The target was an archaeal PF0610-like protein containing a rubredoxin-like zinc beta-ribbon domain, and the binder was an 89-residue minibinder.

Target sequence: MTRCRDIIELLSKQAMTLRELAEWFHADTKELLIDLEHISQIIKPGKLVMDPSVCRTCGYVFKDRENRRRPSKCPKCKAEKVSEPVFSIEI

Starting binder sequence: SMYKRLKKAIYELVDELKKVFGNKLDDQLDYARDEVLKLPNQDPEKPVTEFEFKVLLKMVKGYAVDAAKDYGLDKEKVKKVHKKVAKNN

Predicted complex (target, then binder):
């Protein structure tokens, strides 16, 4: 898919959130989640990197998450102020 | 429709996981189901494909794995149930 190639090129040059990708491509975040999963399965060499979300209230880091959407609630303190994960591609 | 097939599979996954974890993750599993079901649209010009079906079902599994880890529960049970549900659908 042409958009997937464009996403790969962009994320190789800079780190971006889902919201930033949606604005760049004028696309629905739903479509981009599917695109990112597709990219994660096909990209070689290299890998799709997700810098984890962090709870803004208590500092809990959402390590090793399988889901790429922003968590709505911190499991430690129950706050709903969780940062967006940031995506990039490392070769 | 492919949406109906997807919805059926996701409800089956969530319901089975609720049983496996003795209702300890019900809220988290309901959240996962509801959030993923918001992702596909029913636009006739953009139907759910077989690839998208697999991706979306796997996303519910991912939410459930993350929830199990957060509550100190066995995430491998999630993976086993996901494989079974995916095979059956």
């Amino acid at each position: 898919m042409t958009r997937c190639r464009d996403i790969i090129e962009l994320l190789s040059k800079q780190a971006m959130t889902l919201r930033e990708l949606a604005e760049w491509f004028h696309a629905d975040t739903k479509e981009l989640l599917i695109d990112l999963e597709h990219i994660s399965q096909i990209i070689k060499p290299g890998k799709l990197v997700m810098d984890p979300s962090v709870c803004r209230t208590c500092g809990y880091v959402f390590k090793d998450r399988e889901n790429r959407r922003r968590p709505s609630k911190c499991p430690k303190c129950k706050a709903e102020k969780v940062s967006e994960p940031v995506f990039s591609i490392e070769i | 429709s492919m949406y109906k097939r997807l919805k059926k599979a996701i409800y089956e996954l969530v319901d089975e996981l609720k049983k496996v974890f003795g209702n300890k993750l019900d809220d988290q599993l309901d959240y996962a189901r509801d959030e993923v079901l918001k992702l596909p649209n029913q636009d006739p010009e953009k139907p759910v494909t077989e690839f998208e079906f697999k991706v979306l079902l796997k996303m519910v599994k991912g939410y459930a794995v993350d929830a199990a880890k957060d509550y100190g529960l066995d995430k491998e049970k999630v993976k086993k149930v996901h494989k079974k549900v995916a095979k059956n659908n």

The site on the target had two parts: a helical stretch from T29 to Q41, with L33 and I34 set among polar side chains, and a highly charged loop running through D64, R65, E66, N67, R68 and R69. The binder faced it with helices 2 and 3. All structures and effects on binding described here came from a prediction model, not from laboratory measurement. Each mutant was compared with the baseline, the best design up to that point.

## Mutant 1: M59I

M59I, in binder helix 3, was predicted to be advantageous and became the baseline. Isoleucine kept methionine's contact with target L33, and binder F51 now reached target I34. A less flexible hydrophobic side chain may have seated the helix better on this patch.

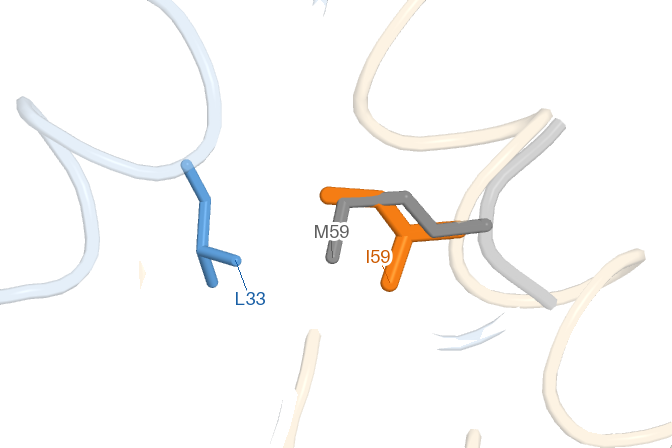
M59I beside target L33, with the old side chain gray, the new one orange and the target blue. Dashes in these pictures mark polar contacts in a single prediction; the text counts only contacts that most of the models share.

## Mutant 2: P40L

P40L, in helix 2, brought a predicted loss and was dropped. The proline had made no consistent contact with the target, and the mutant could not be placed reliably, so the contacts offered no explanation.

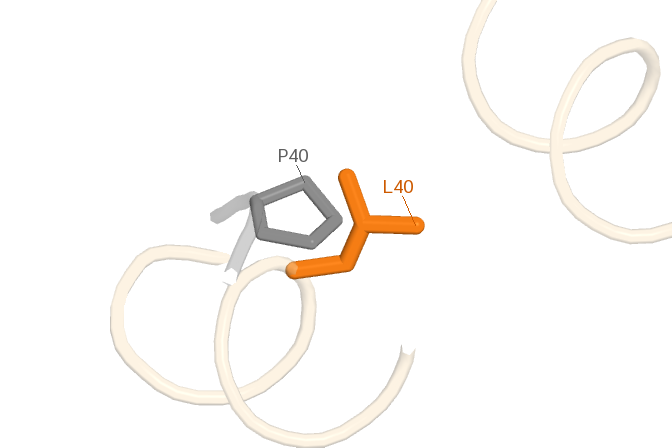
P40L laid onto the earlier design's pose, with no target residue near enough to draw.

## Mutant 3: L39V

The model rated L39V, also in helix 2, as damaging, and leucine stayed. Leucine had rested against target K30. Valine touched both K30 and I34, but binder E52 lost its contact with I34. The shorter, beta-branched side chain may have fitted less well, and it is also a poorer helix former.

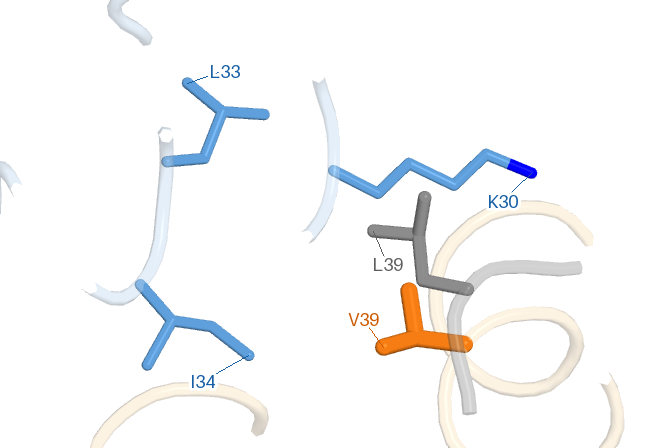
L39V with target K30, L33 and I34.

## Mutant 4: G62D

G62D, in helix 3, gave a predicted gain and was carried forward. Glycine had only grazed target E66 and N67, whereas aspartate lay against both. The electrostatics looked unhelpful: D62 sat near the equally negative E66, binder K58 approached target R68, and binder K61 lost its salt bridge to E66. Filling the gap and replacing a flexible helical glycine perhaps outweighed those costs.

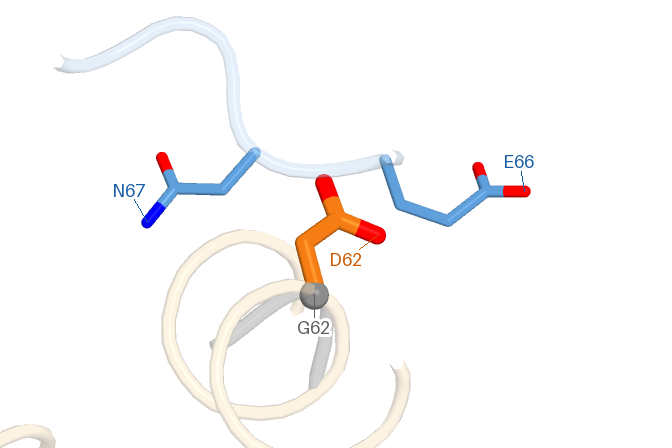
G62D with target E66 and N67.

## Mutant 5: E52A

E52A, in helix 3, was predicted to be damaging and was set aside. Glutamate had leaned on target I34, which alanine scarcely reached. Binder L56 picked up a contact with target K30, but in this background that apparently did not make up for the thinner cover over I34.

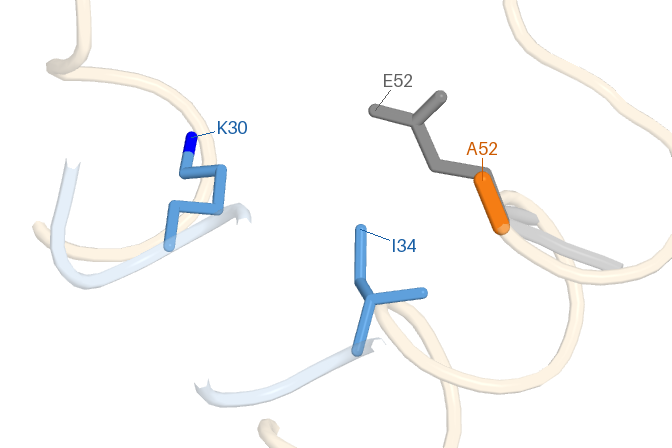
E52A with target K30 and I34.

## Mutant 6: F51D

A large predicted loss followed F51D, in helix 3, and the baseline stood. The phenyl ring had spanned target I34, H38 and Q41, while aspartate only brushed H38. A short, charged side chain probably could not replace that broad nonpolar face, particularly near the acidic target E37.

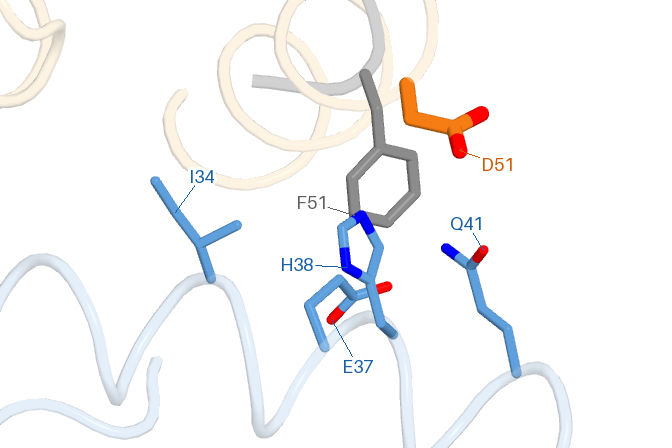
F51D with target I34, E37, H38 and Q41.

## Mutant 7: Y31S

Y31S, in helix 2, came out as a predicted loss and was not kept. Tyrosine had lightly touched target S72, and serine made no lasting contact. So marginal a contact explained little, and the ring may also have supported the binder's own fold.

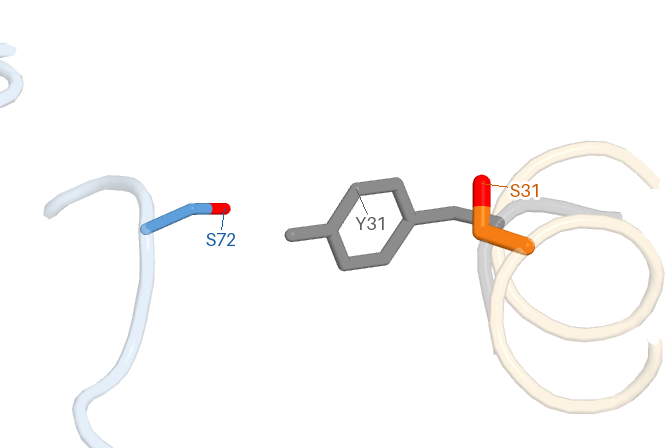
Y31S with target S72.

## Mutant 8: N41H

N41H, in helix 2, was predicted to be severely damaging, so asparagine remained. Both side chains merely skimmed target K30, and the contacts did not account for the result.

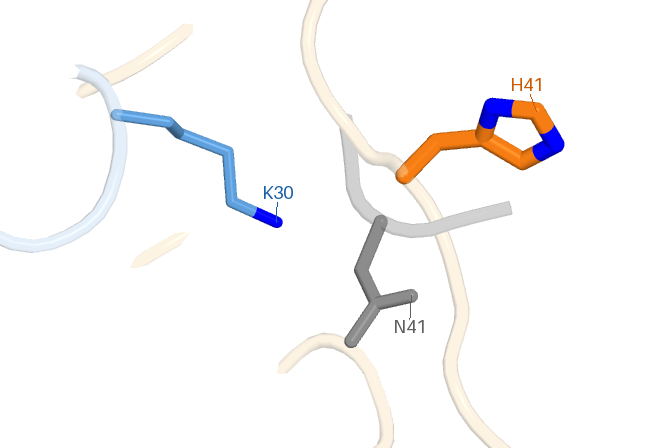
N41H with target K30.

## Mutant 9: D62K

For D62K the model predicted a large loss, and aspartate was retained. D62 had lain against target E66 and N67. Lysine might have been expected to pair with E66, yet the mutant had no dependable binding pose. One possibility was that a long, positive side chain suited this arginine-rich loop poorly.

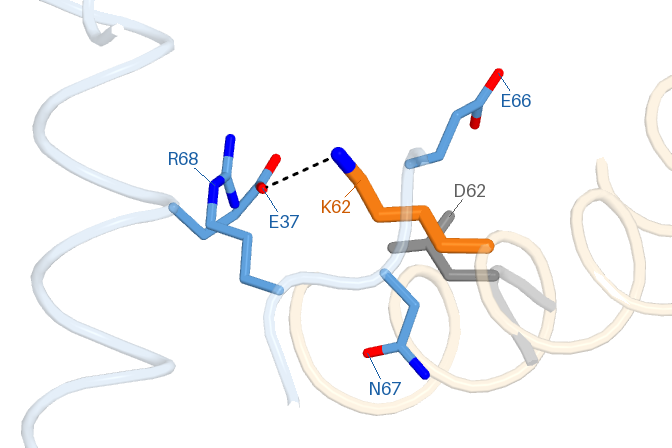
D62K with target E37, E66, N67 and R68.

## Mutant 10: P40L

P40L, now made on a baseline carrying G62D, was predicted to be strongly advantageous and was adopted. Leucine, like proline, hardly touched target K30. The changes lay next door: binder L39 gained contacts with target L33 and R69, and binder Q42 reached target D28. Removing the proline may have let helix 2 settle closer to the target. Only G62D distinguished this background from the earlier attempt, so the benefit appeared to depend on it.

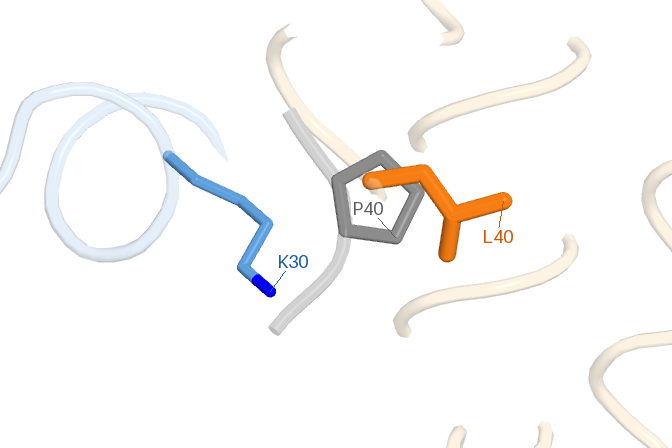
P40L with target K30.

## Mutant 11: D66P

D66P, in helix 3, produced a large predicted loss and was discarded. Aspartate had nestled against target R65 and E66, forming a salt bridge with R65 and hydrogen bonds to the backbone of E66 and N67. Proline could supply none of these polar interactions and tends to disrupt helices. The binder moved to a different pose, with P66 just grazing target K44.

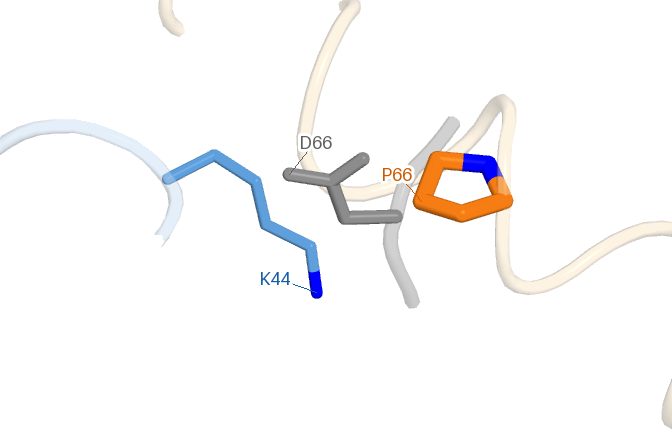
D66P with target K44, the old binder laid onto the new pose.

## Mutant 12: D66N

D66N was also predicted to be very damaging, and aspartate stayed. The binder again changed pose, leaving N66 against target P45 instead of the R65 to N67 segment. Asparagine is nearly the same size as aspartate, which suggested that the charged carboxylate itself held this loop.

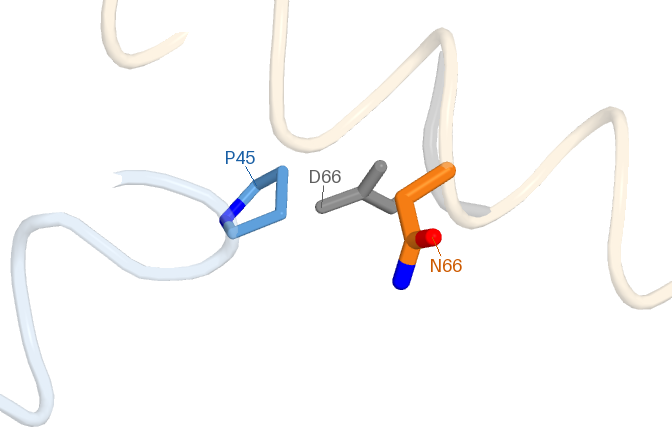
D66N with target P45, the old binder laid onto the new pose.

## Mutant 13: F51Y

F51Y was predicted to be tolerated, with no clear change, so the baseline kept phenylalanine. That ring had covered target I34, E37, H38 and Q41. Tyrosine preserved the packing with I34 and H38, gave up E37 and hydrogen-bonded to Q41. The shared aromatic ring seemed to be what mattered.

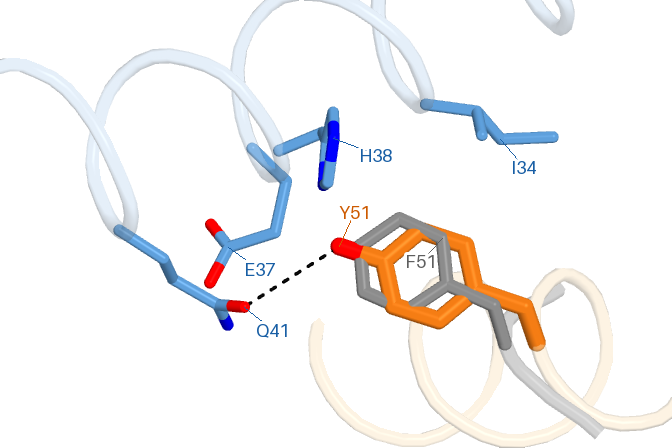
F51Y with target I34, E37, H38 and Q41.

## Mutant 14: K69T

With K69T, in helix 3, came a predicted loss, and lysine was kept. It had donated a hydrogen bond to the backbone of target D64. Threonine made no persistent contact, presumably being too short to reach the loop.

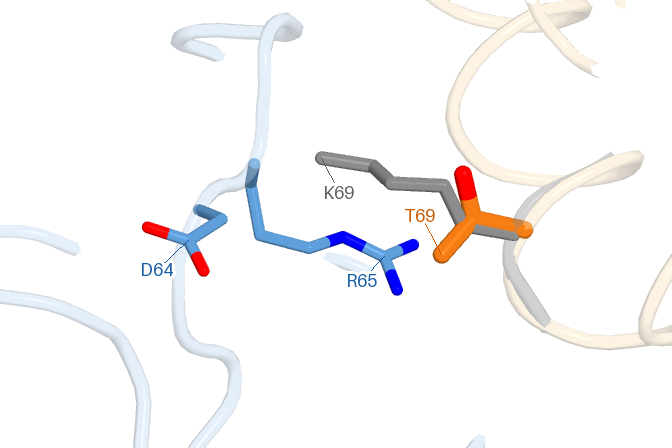
K69T with target D64 and R65.

## Mutant 15: E52A

E52A, repeated with P40L in place, gave a predicted gain and became the baseline. Here glutamate had contacted target K30 and I34 and formed a salt bridge with K30. Alanine gave up K30 but, unlike before, stayed against I34, and binder Q42 gained a hydrogen bond to the backbone of target T29. The fit after P40L may have brought I34 within a methyl group's reach, making the salt bridge dispensable.

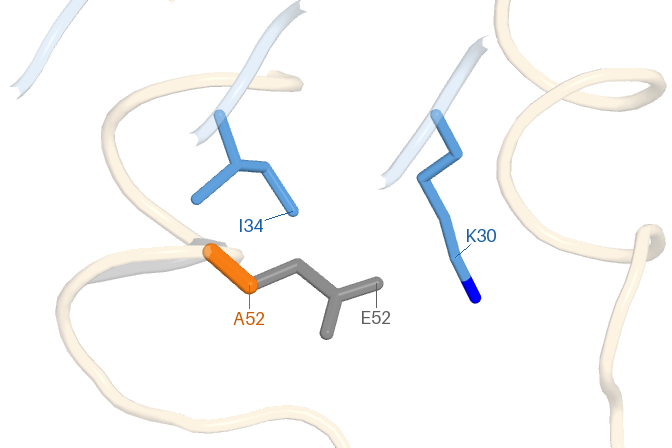
E52A with target K30 and I34.

## Mutant 16: Y63F

Y63F, in helix 3, was damaging in the prediction and went no further. Phenylalanine still lay against target N67 but lacked tyrosine's hydrogen bond to target R69. The contacts from binder Q42 to the target T29 backbone and from binder A52 to target I34 also disappeared, suggesting that the hydroxyl helped position the wider interface.

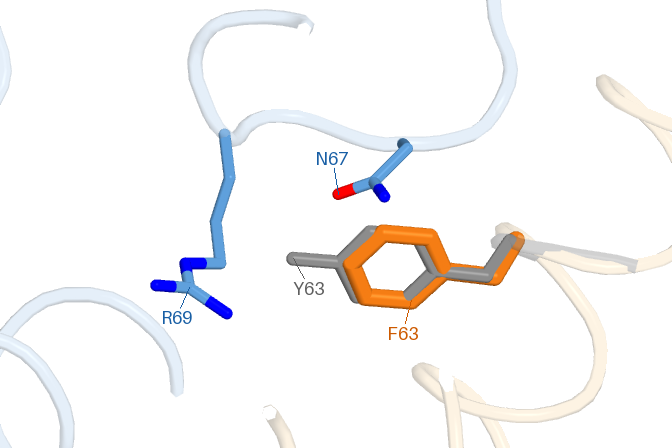
Y63F with target N67 and R69.

## Mutant 17: F51N

F51N led to a large predicted loss, leaving the baseline unchanged. Where the ring had covered target I34, E37, H38 and Q41, asparagine made only glancing contact with I34, and binder A52 lost that residue too. Since neutral asparagine fared badly, as aspartate had, the missing ring was a likelier cause than charge.

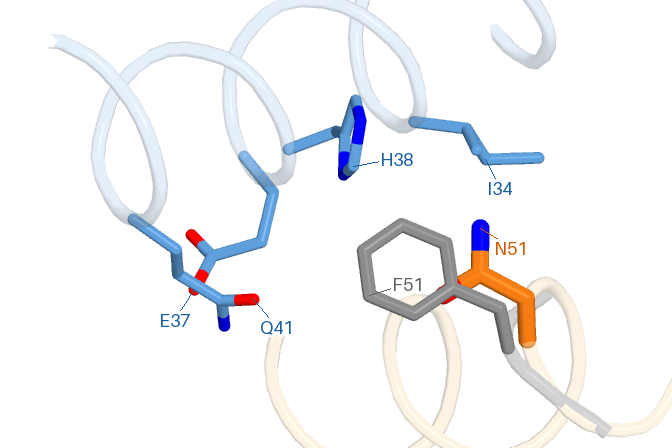
F51N with target I34, E37, H38 and Q41.

## The final design

The best design was mutant 15, carrying P40L, E52A, M59I and G62D. Its interface was modelled confidently, and it represented a large predicted gain over the start.

Final binder sequence: SMYKRLKKAIYELVDELKKVFGNKLDDQLDYARDEVLKLLNQDPEKPVTEFAFKVLLKIVKDYAVDAAKDYGLDKEKVKKVHKKVAKNN

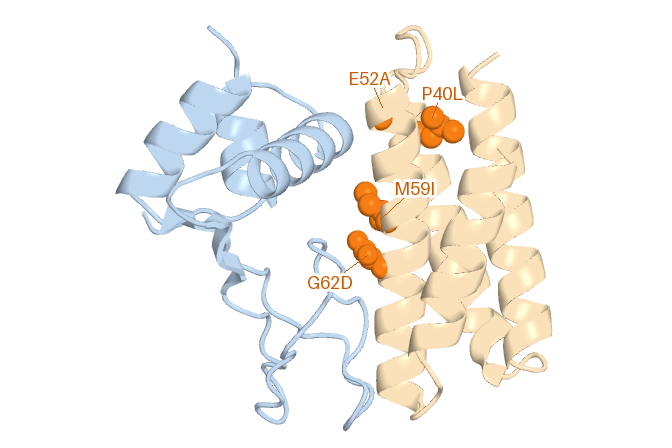
The final complex, with the target pale blue, the binder pale orange and the side chains that differ from the start as orange spheres.

## What the target wanted

Against the target's helix, the predictions favored nonpolar packing: an aromatic ring at binder position 51 over I34 and H38, isoleucine at 59 against L33, and leucine at 39 against K30 and L33. Against the target's loop, they favored specific polar groups on the binder: the D66 carboxylate by R65 and the E66 and N67 backbone, the Y63 hydroxyl for R69, the long K69 side chain for the D64 backbone, and aspartate at 62. Binder E35, K46, K58 and D70 also formed salt bridges in the final model, but were never varied.

The predictions argued against small polar residues at binder position 51, removing the carboxylate at 66, lysine at 62, histidine at 41, and shortening Y31, L39 or K69. Two choices depended on context: leucine at 40 was favored only once D62 was present, and alanine at 52 only after L40 had joined it.